The binder covered a largely helical surface of a phage-associated protein from Spiroplasma phoeniceum, where nonpolar side chains lay among charged ones, and it extended onto the target's C-terminal stretch.

Target sequence: MKAYKLSEYIIQRIYEINNGVEHKCEITQLKLQKSLYFIYVYFLVNKQQKLFNDKFERWDLGPVIKNIYSKYKKYRDKPIEVPKNKVKLNKITNLEKIELDSLLFELNKFSTTKLIDFSHECDPWKETPKNKNISDEKIINYYSKNDLFKLLGIKNYTLLDLSTIRYD

Starting minibinder, 86 residues: MEILPFDFAEMAEVNPKEAMEAVMEIINRFLARILSSASKDSLRKVKEQLEEIMKDFSEHASNEEGYDFFKDQFENLRDLLDEKIA

A model of the two together, with the target as the first chain:
């Protein structure tokens, strides 16, 4: 899939989780970028699945996909407008949708500041020079030894069970 | 017939966050049952129970916080079941 399409999905799903209360339910770009990053990490490491080819750059406020930043920078620090039509992801199984939505439910509980701080504490961000791509190798090496869910304190039964199961 | 505790609306009046966590737990339990089922007959029983919960959820919880999100999750579980039964 493309990271932009996943971005639209995340924006819409977070809106739905928060029950559609105006402006309170909408996600900012900064939280979107951190959510994209941790979703990518989960699938890459725990599911051995690369969700998209878009690259995360090492920025001061954590990992960022530059093209996604450019798309949404007009909102600055304000909430991003929610897609009007239901977003459908291509090339994703029903099980992967369940995993993704469960992970979004858990990530939504964190403040943007908490997600930034988590990214700063981890070697992929710390060991990548500013504005350079954070490599998949660094992500895999670190998070294979430092379980993402344990670091984030996620106790979702579905995600914990599925993190040990490999799917084709 | 197993009685499945599902009163999202009543739980939401006490604590909306706890109510949403309870629905996620129900979803997780269904997923575990789907993945652990060895036969199509077991999967059909799970599907019947899921469809019962989906009906009750739509009838009683449609105005509650997070409804559209959880509705989609239940539909994804049903679609996963349909794949495995087919």
């Amino acid at each position: 899939m493309k990271a932009y399409k996943l971005s639209e999905y995340i924006i819409q799903r977070i809106y739905e989780i928060n029950n559609g209360v105006e402006h309170k339910c909408e996600i900012t770009q900064l939280k979107l970028q951190k959510s994209l990053y941790f979703i990518y990490v989960y699938f890459l490491v725990n599911k051995q699945q690369k969700l998209f080819n878009d690259k995360f750059e090492r920025w001061d406020l954590g990992p960022v996909i530059k093209n996604i930043y450019s798309k949404y920078k007009k909102y600055r620090d304000k909430p991003i407008e929610v897609p009007k039509n239901k977003v459908k992801l291509n090339k994703i199984t029903n099980l992967e949708k369940i995993e993704l939505d469960s992970l979004l439910f858990e990530l939504n509980k964190f403040s943007t500041t908490k997600l930034i701080d988590f990214s700063h504490e981890c070697d992929p961000w710390k060991e990548t020079p500013k504005n350079k791509n954070i490599s998949d190798e660094k992500i895999i090496n670190y998070y294979s030894k430092n379980d993402l869910f344990k670091l984030l304190g996620i106790k979702n039964y579905t995600l914990l069970d599925l993190s040990t199961i490999r799917y084709d | 017939m197993e009685i499945l505790p599902f009163d999202f609306a009543e739980m939401a009046e006490v604590n909306p966050k706890e109510a949403m966590e309870a629905v996620m737990e129900i979803i997780n339990r269904f997923l575990a049952r789907i993945l652990s089922s060895a036969s199509k007959d077991s999967l059909r029983k799970v599907k019947e129970q899921l469809e019962e919960i989906m009906k009750d959820f739509s009838e009683h919880a449609s105005n509650e916080e997070g409804y559209d999100f959880f509705k989609d999750q239940f539909e994804n579980l049903r679609d996963l079941l349909d794949e495995k039964i087919a």

Binder helices 2 and 4 made the contacts. Both met target L95, I98, S102 and F105, and helix 4 also reached target R13, E16 and I17. Structures and outcomes alike were computed, so every verdict is a prediction and none comes from an assay. Each mutant was made from and compared with the reference, the best design up to that point.

F69Y was evaluated first, and this binder was predicted to bind far more weakly than the starting reference. In helix 4, F69 had packed against target R13, E16, I17, D101 and F105. The tyrosine added a hydrogen bond to the backbone of target D101, but both it and binder D68 lost contact with target E16. The site may have been too snug to take a hydroxyl without displacing the ring. F69 was kept.

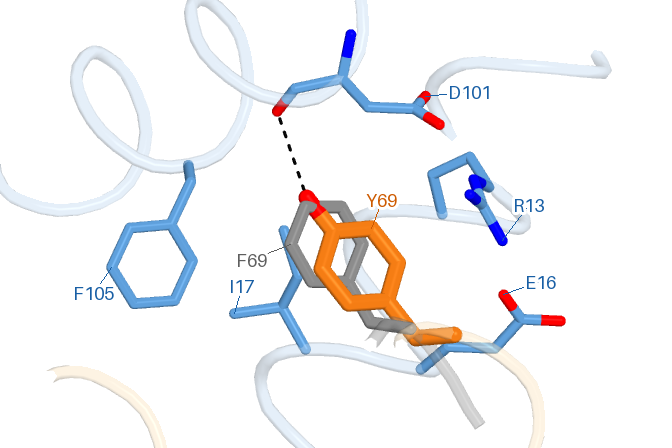
F69Y beside target R13, E16, I17, D101 and F105, with the old side chain in gray, the new one in orange and target residues in blue. In every panel, a dashed line is a polar contact in that particular model; the description keeps to bonds found in a majority of the models.

Swapped into the reference, Q73M boosted predicted binding. The glutamine in helix 4 had rested against target D101 and hydrogen-bonded to target S102. Methionine kept the first contact and gave up the bond, while binder L31 lost touch with target L162. The contacts alone did not explain the gain, though a nonpolar side chain may have been easier to bury here than an amide. This mutant became the reference.

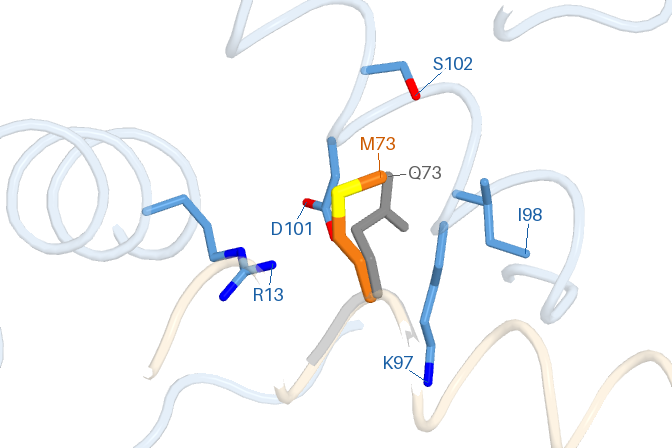
Q73M among target R13, K97, I98, D101 and S102.

For A32Y+R33N+F69E+D72W, the computed change in binding was a large decrease. The binder could no longer be placed reliably. Its A32 and R33 had made no steady contact, whereas F69 had been extensively packed and D72 had formed salt bridges with target R13 and K86. Losing the ring and the bridges was a plausible cause, although no mutation was isolated.

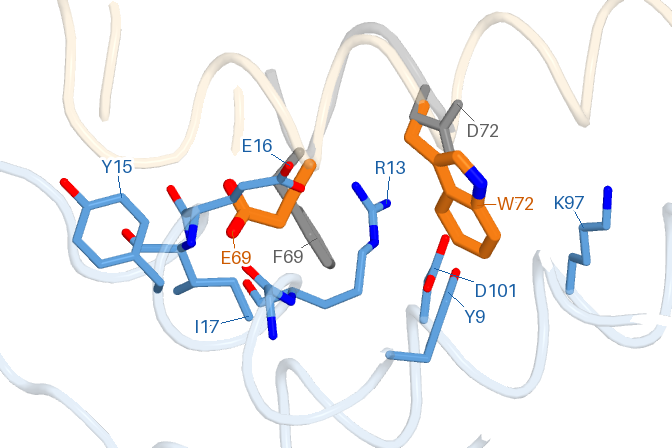
F69E+D72W overlaid on the reference pose, with target R13, E16, I17, K97 and D101.

Scoring R33N+L35W+D72W+E83T suggested much poorer predicted binding. No trustworthy bound arrangement emerged, even with F69 intact. Binder R33 and L35 had lacked steady partners, and E83 had hydrogen-bonded to target N94. Tryptophan could not replace the charge of D72, and threonine may have been too short to reach target N94.

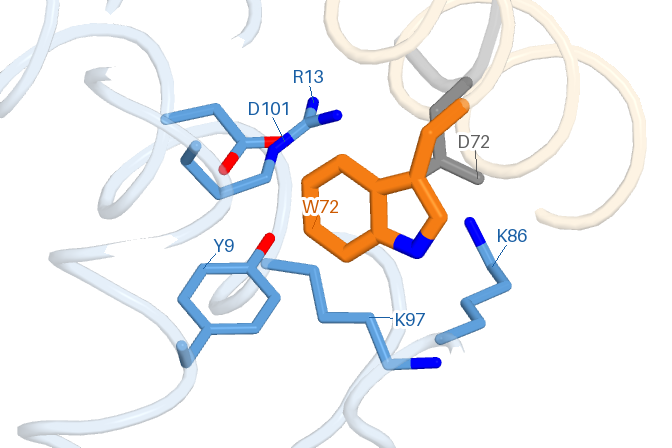
D72W laid onto the reference pose, near target Y9, R13, K86, K97 and D101.

With E21Y+F69D+N76Q+E83Y, the modelled complex seemed far more loosely bound. Its geometry was too uncertain to assign new contacts. The mutations removed the acid that paired with target K109, put a charge in place of the F69 ring, and altered the side chains facing target N94, K97 and I98. An aspartate between target E16 and D101 would probably be repelled, but any of the four could have contributed.

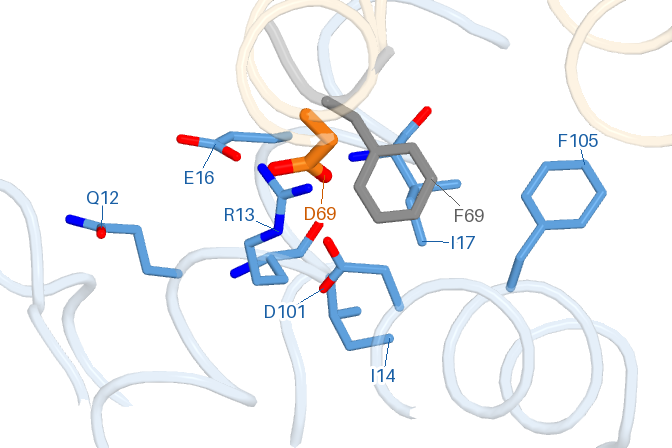
F69D superimposed on the reference pose, among target R13, E16, I17, D101 and F105.

The predicted binding outlook for A32W+F69Y+F70Q+E83N was strongly negative. W32 found new packing against target L162 and I165, and Y69 again bonded to the backbone of target D101. However, positions 69 and 70 both lost target F105, and N83 only grazed target N94. F69Y had been damaging alone, so it may have masked any benefit from the tryptophan.

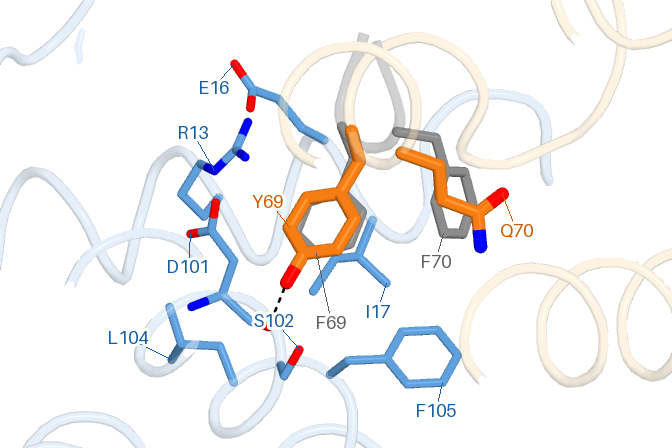
F69Y+F70Q with target R13, E16, I17, D101 and F105.

On evaluation, L80Q was expected to bind far more weakly than the reference. The leucine, late in helix 4, had packed against target L95. Glutamine scarcely reached target N94 and L95, and the binder shifted, separating its L31 from target T158 and its N76 from target K97. A nonpolar side chain here apparently helped to seat the helices.

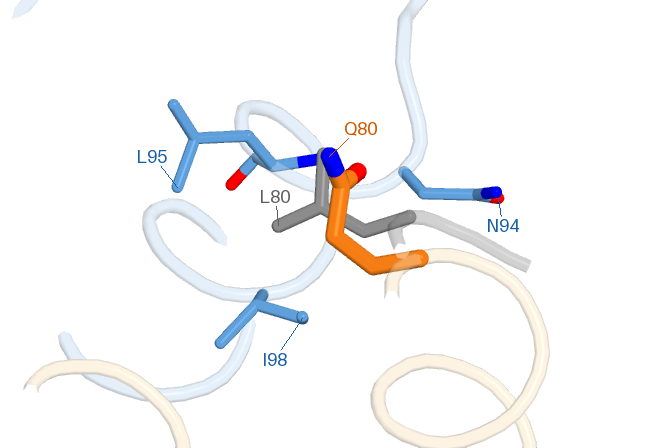
L80Q next to target N94, L95 and I98.

Introduced into the reference, E21D+E25Y+D72W+L77F severely impaired predicted binding. The binder had no dependable placement. Beforehand, E21 had paired with target K109, E25 had made no steady contact, and L77 had lain against target I98. As the third mutant carrying D72W to lose its placement, it cast suspicion on that mutation, although crowding by F77 was also possible.

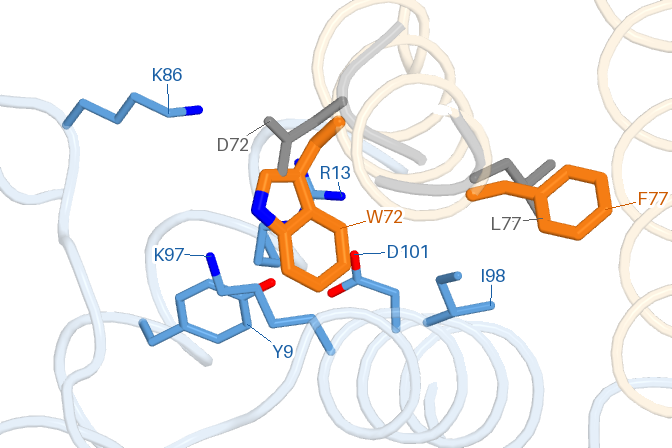
D72W+L77F overlaid on the reference pose, with target R13, K86, K97, I98 and D101.

The computed change in binding for N28M+S36N+N76T+D79N was an increase. In helix 2, M28 packed against target Y157, where the asparagine had met target T158. In helix 4, T76 retained target K97 and I98, reached target N94 and gained a hydrogen bond to that lysine. Position 36 still had no steady partner, and position 79 still only brushed target N94. Binder D72 acquired a salt bridge to target K97, while binder L80 moved from target L95 to N94. The methionine against an aromatic ring and the added bonds to target K97 were both plausible sources of the gain. All four mutations joined Q73M in the new reference.

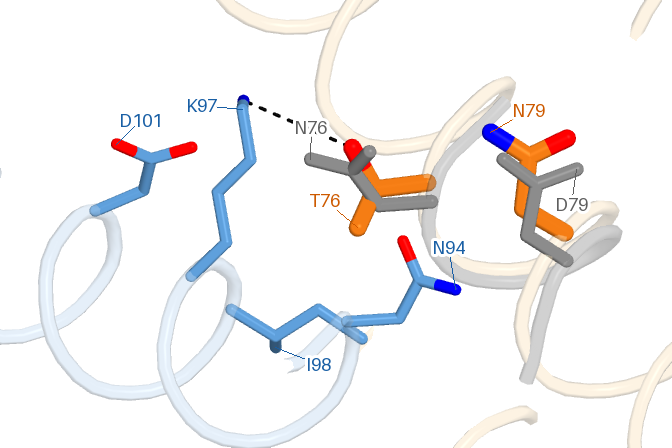
N76T+D79N facing target N94, K97, I98 and D101.

Scoring D72E suggested no real change in predicted binding. Glutamate preserved the salt bridges to target R13, K86 and K97, and its nearby like charge became target E16 in place of D101. Binder T76 lost its hydrogen bond to target K97. Charge seemed to matter more than length at position 72, and the aspartate stayed.

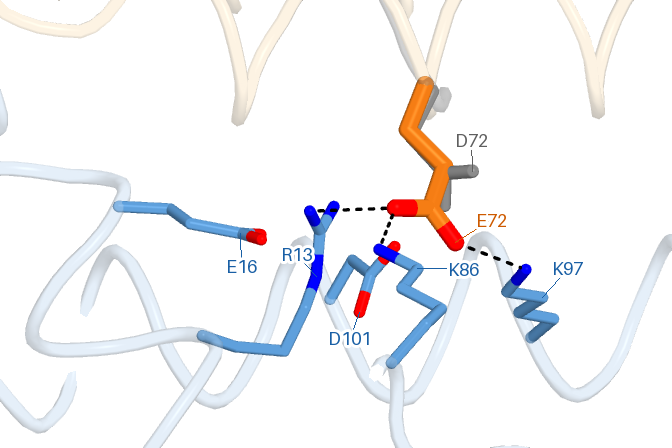
D72E among target R13, E16, K86, K97 and D101.

With E65V, the modelled complex seemed about as tightly bound as the reference. This residue, in the loop before helix 4, exchanged contact with target N18 for contact with target V21. The nonpolar pairing apparently only made up for what was lost, and it was not carried forward.

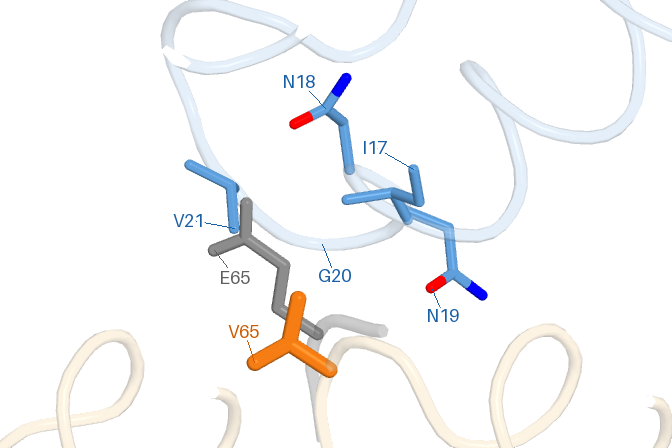
E65V beside target I17, N18, N19, G20 and V21.

The predicted binding outlook for E65Q was roughly neutral. Glutamine kept the glutamate's contact with target N18 and also reached target V21. The negative charge therefore appeared dispensable at this loop position, but the reference was unchanged.

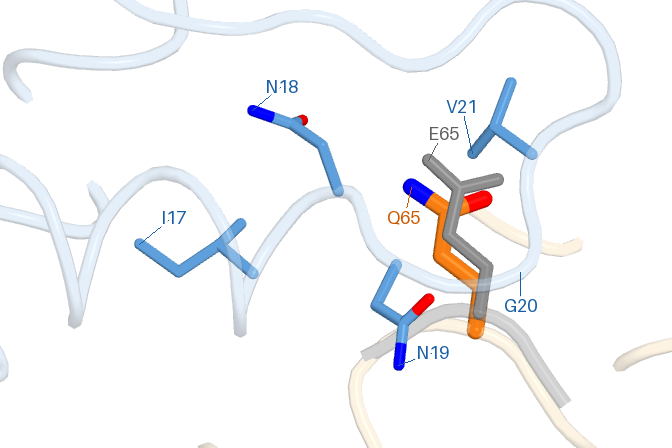
E65Q alongside target I17, N18, N19, G20 and V21.

M20K was evaluated and predicted to bind about as strongly as the reference. Like methionine, the lysine in helix 2 lay against target F105, and it added a hydrogen bond to the backbone of target I17. Its hydrocarbon stem probably stood in for methionine, with the new bond perhaps offsetting the cost of partly burying a charge. M20 was retained.

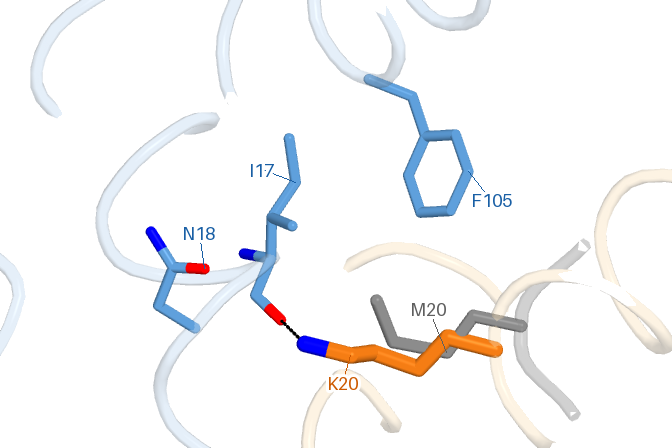
M20K with target I17, N18 and F105.

Placed in the reference, E64F did not appreciably alter predicted binding. The loop glutamate had only skimmed target N19, and phenylalanine made no steady contact. The ring presumably had nothing to pack against, and it was not adopted.

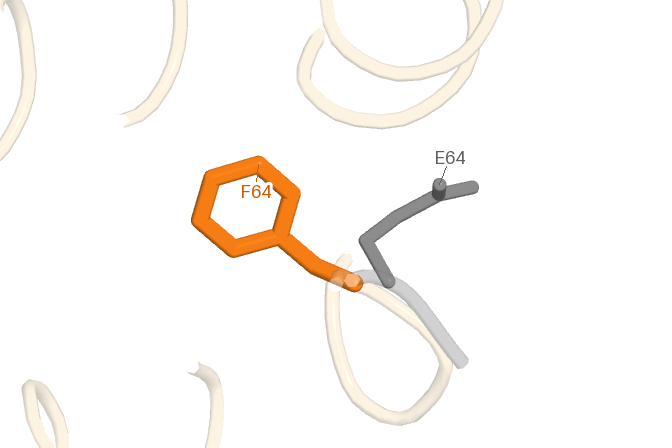
E64F, with no target residue close enough to be drawn.

For I3V, the computed change in binding was essentially none. The isoleucine, near the binder's N-terminus, had made marginal contact with target D168, and the shorter valine had no steady partner. The position seemed to contribute little, and I3 remained.

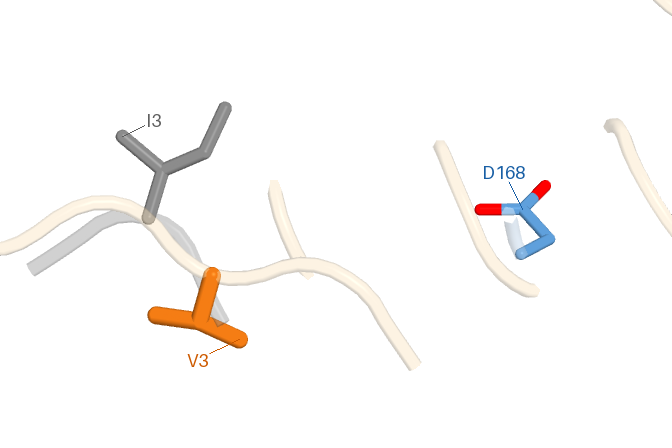
I3V near target D168.

Scoring E21D pointed to about the same predicted binding. The shorter acid in helix 2 lost packing against target F105 and a hydrogen bond to target Y157, yet stayed near target E106 and kept its salt bridge to target K109. The lost contacts appeared to matter little. E21 was left in place.

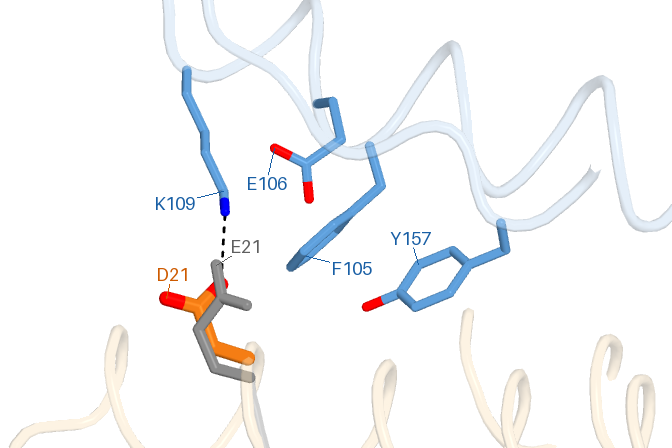
E21D with target F105, E106, K109 and Y157.

With E65D, the modelled complex seemed about as tightly bound as before. Aspartate left target N18 to lie against target G20 and V21, hydrogen-bonding to the backbone of the latter. As with valine and glutamine, rearranging these loop contacts brought no clear advantage, and the reference stood.

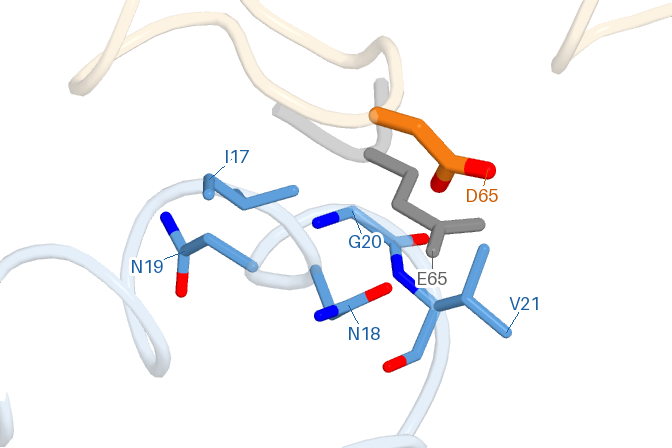
E65D next to target I17, N18, N19, G20 and V21.

The best design overall carried N28M+S36N+Q73M+N76T+D79N. It was predicted to bind far better than the starting binder, and its interface was modelled with confidence.

Final sequence: MEILPFDFAEMAEVNPKEAMEAVMEIIMRFLARILNSASKDSLRKVKEQLEEIMKDFSEHASNEEGYDFFKDMFETLRNLLDEKIA

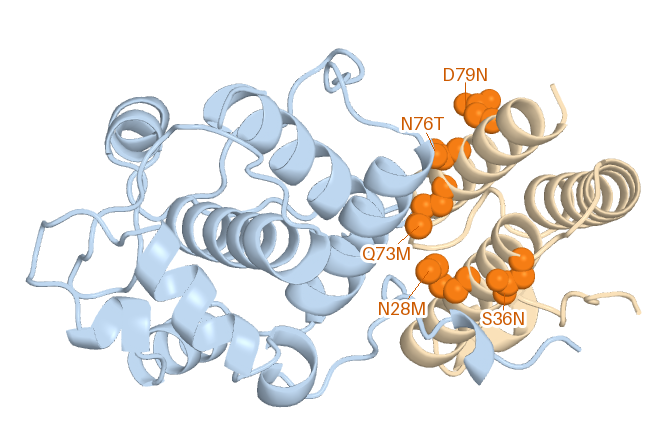
The whole final complex, with the target in pale blue, the binder in pale orange and side chains that differ from the start as orange spheres.

Against this target, the predictions favored a largely nonpolar face on helices 2 and 4, edged with matching charges. Single mutants gave the clearest evidence, supporting phenylalanine at binder position 69 against target I17 and F105, methionine at 73 beside target I98 and D101, and leucine at 80 near target N94 and L95. Either acid suited position 72, facing target R13, K86 and K97. Binder M28 on target Y157 and binder T76 on target K97 were favored only as part of a group. Binder M24, L31, F70 and L77 completed the nonpolar face, though none was tested alone.

The predictions tolerated the substitutions tried singly at binder positions 3, 20, 21, 64 and 65 without rewarding them. They disfavored a hydroxyl on the ring at 69, an amide at 80, and every combination with an acid at 69 or tryptophan at 72. Overall, they favored preserving nonpolar packing and the acid at 72 over adding hydrogen bonds for their own sake.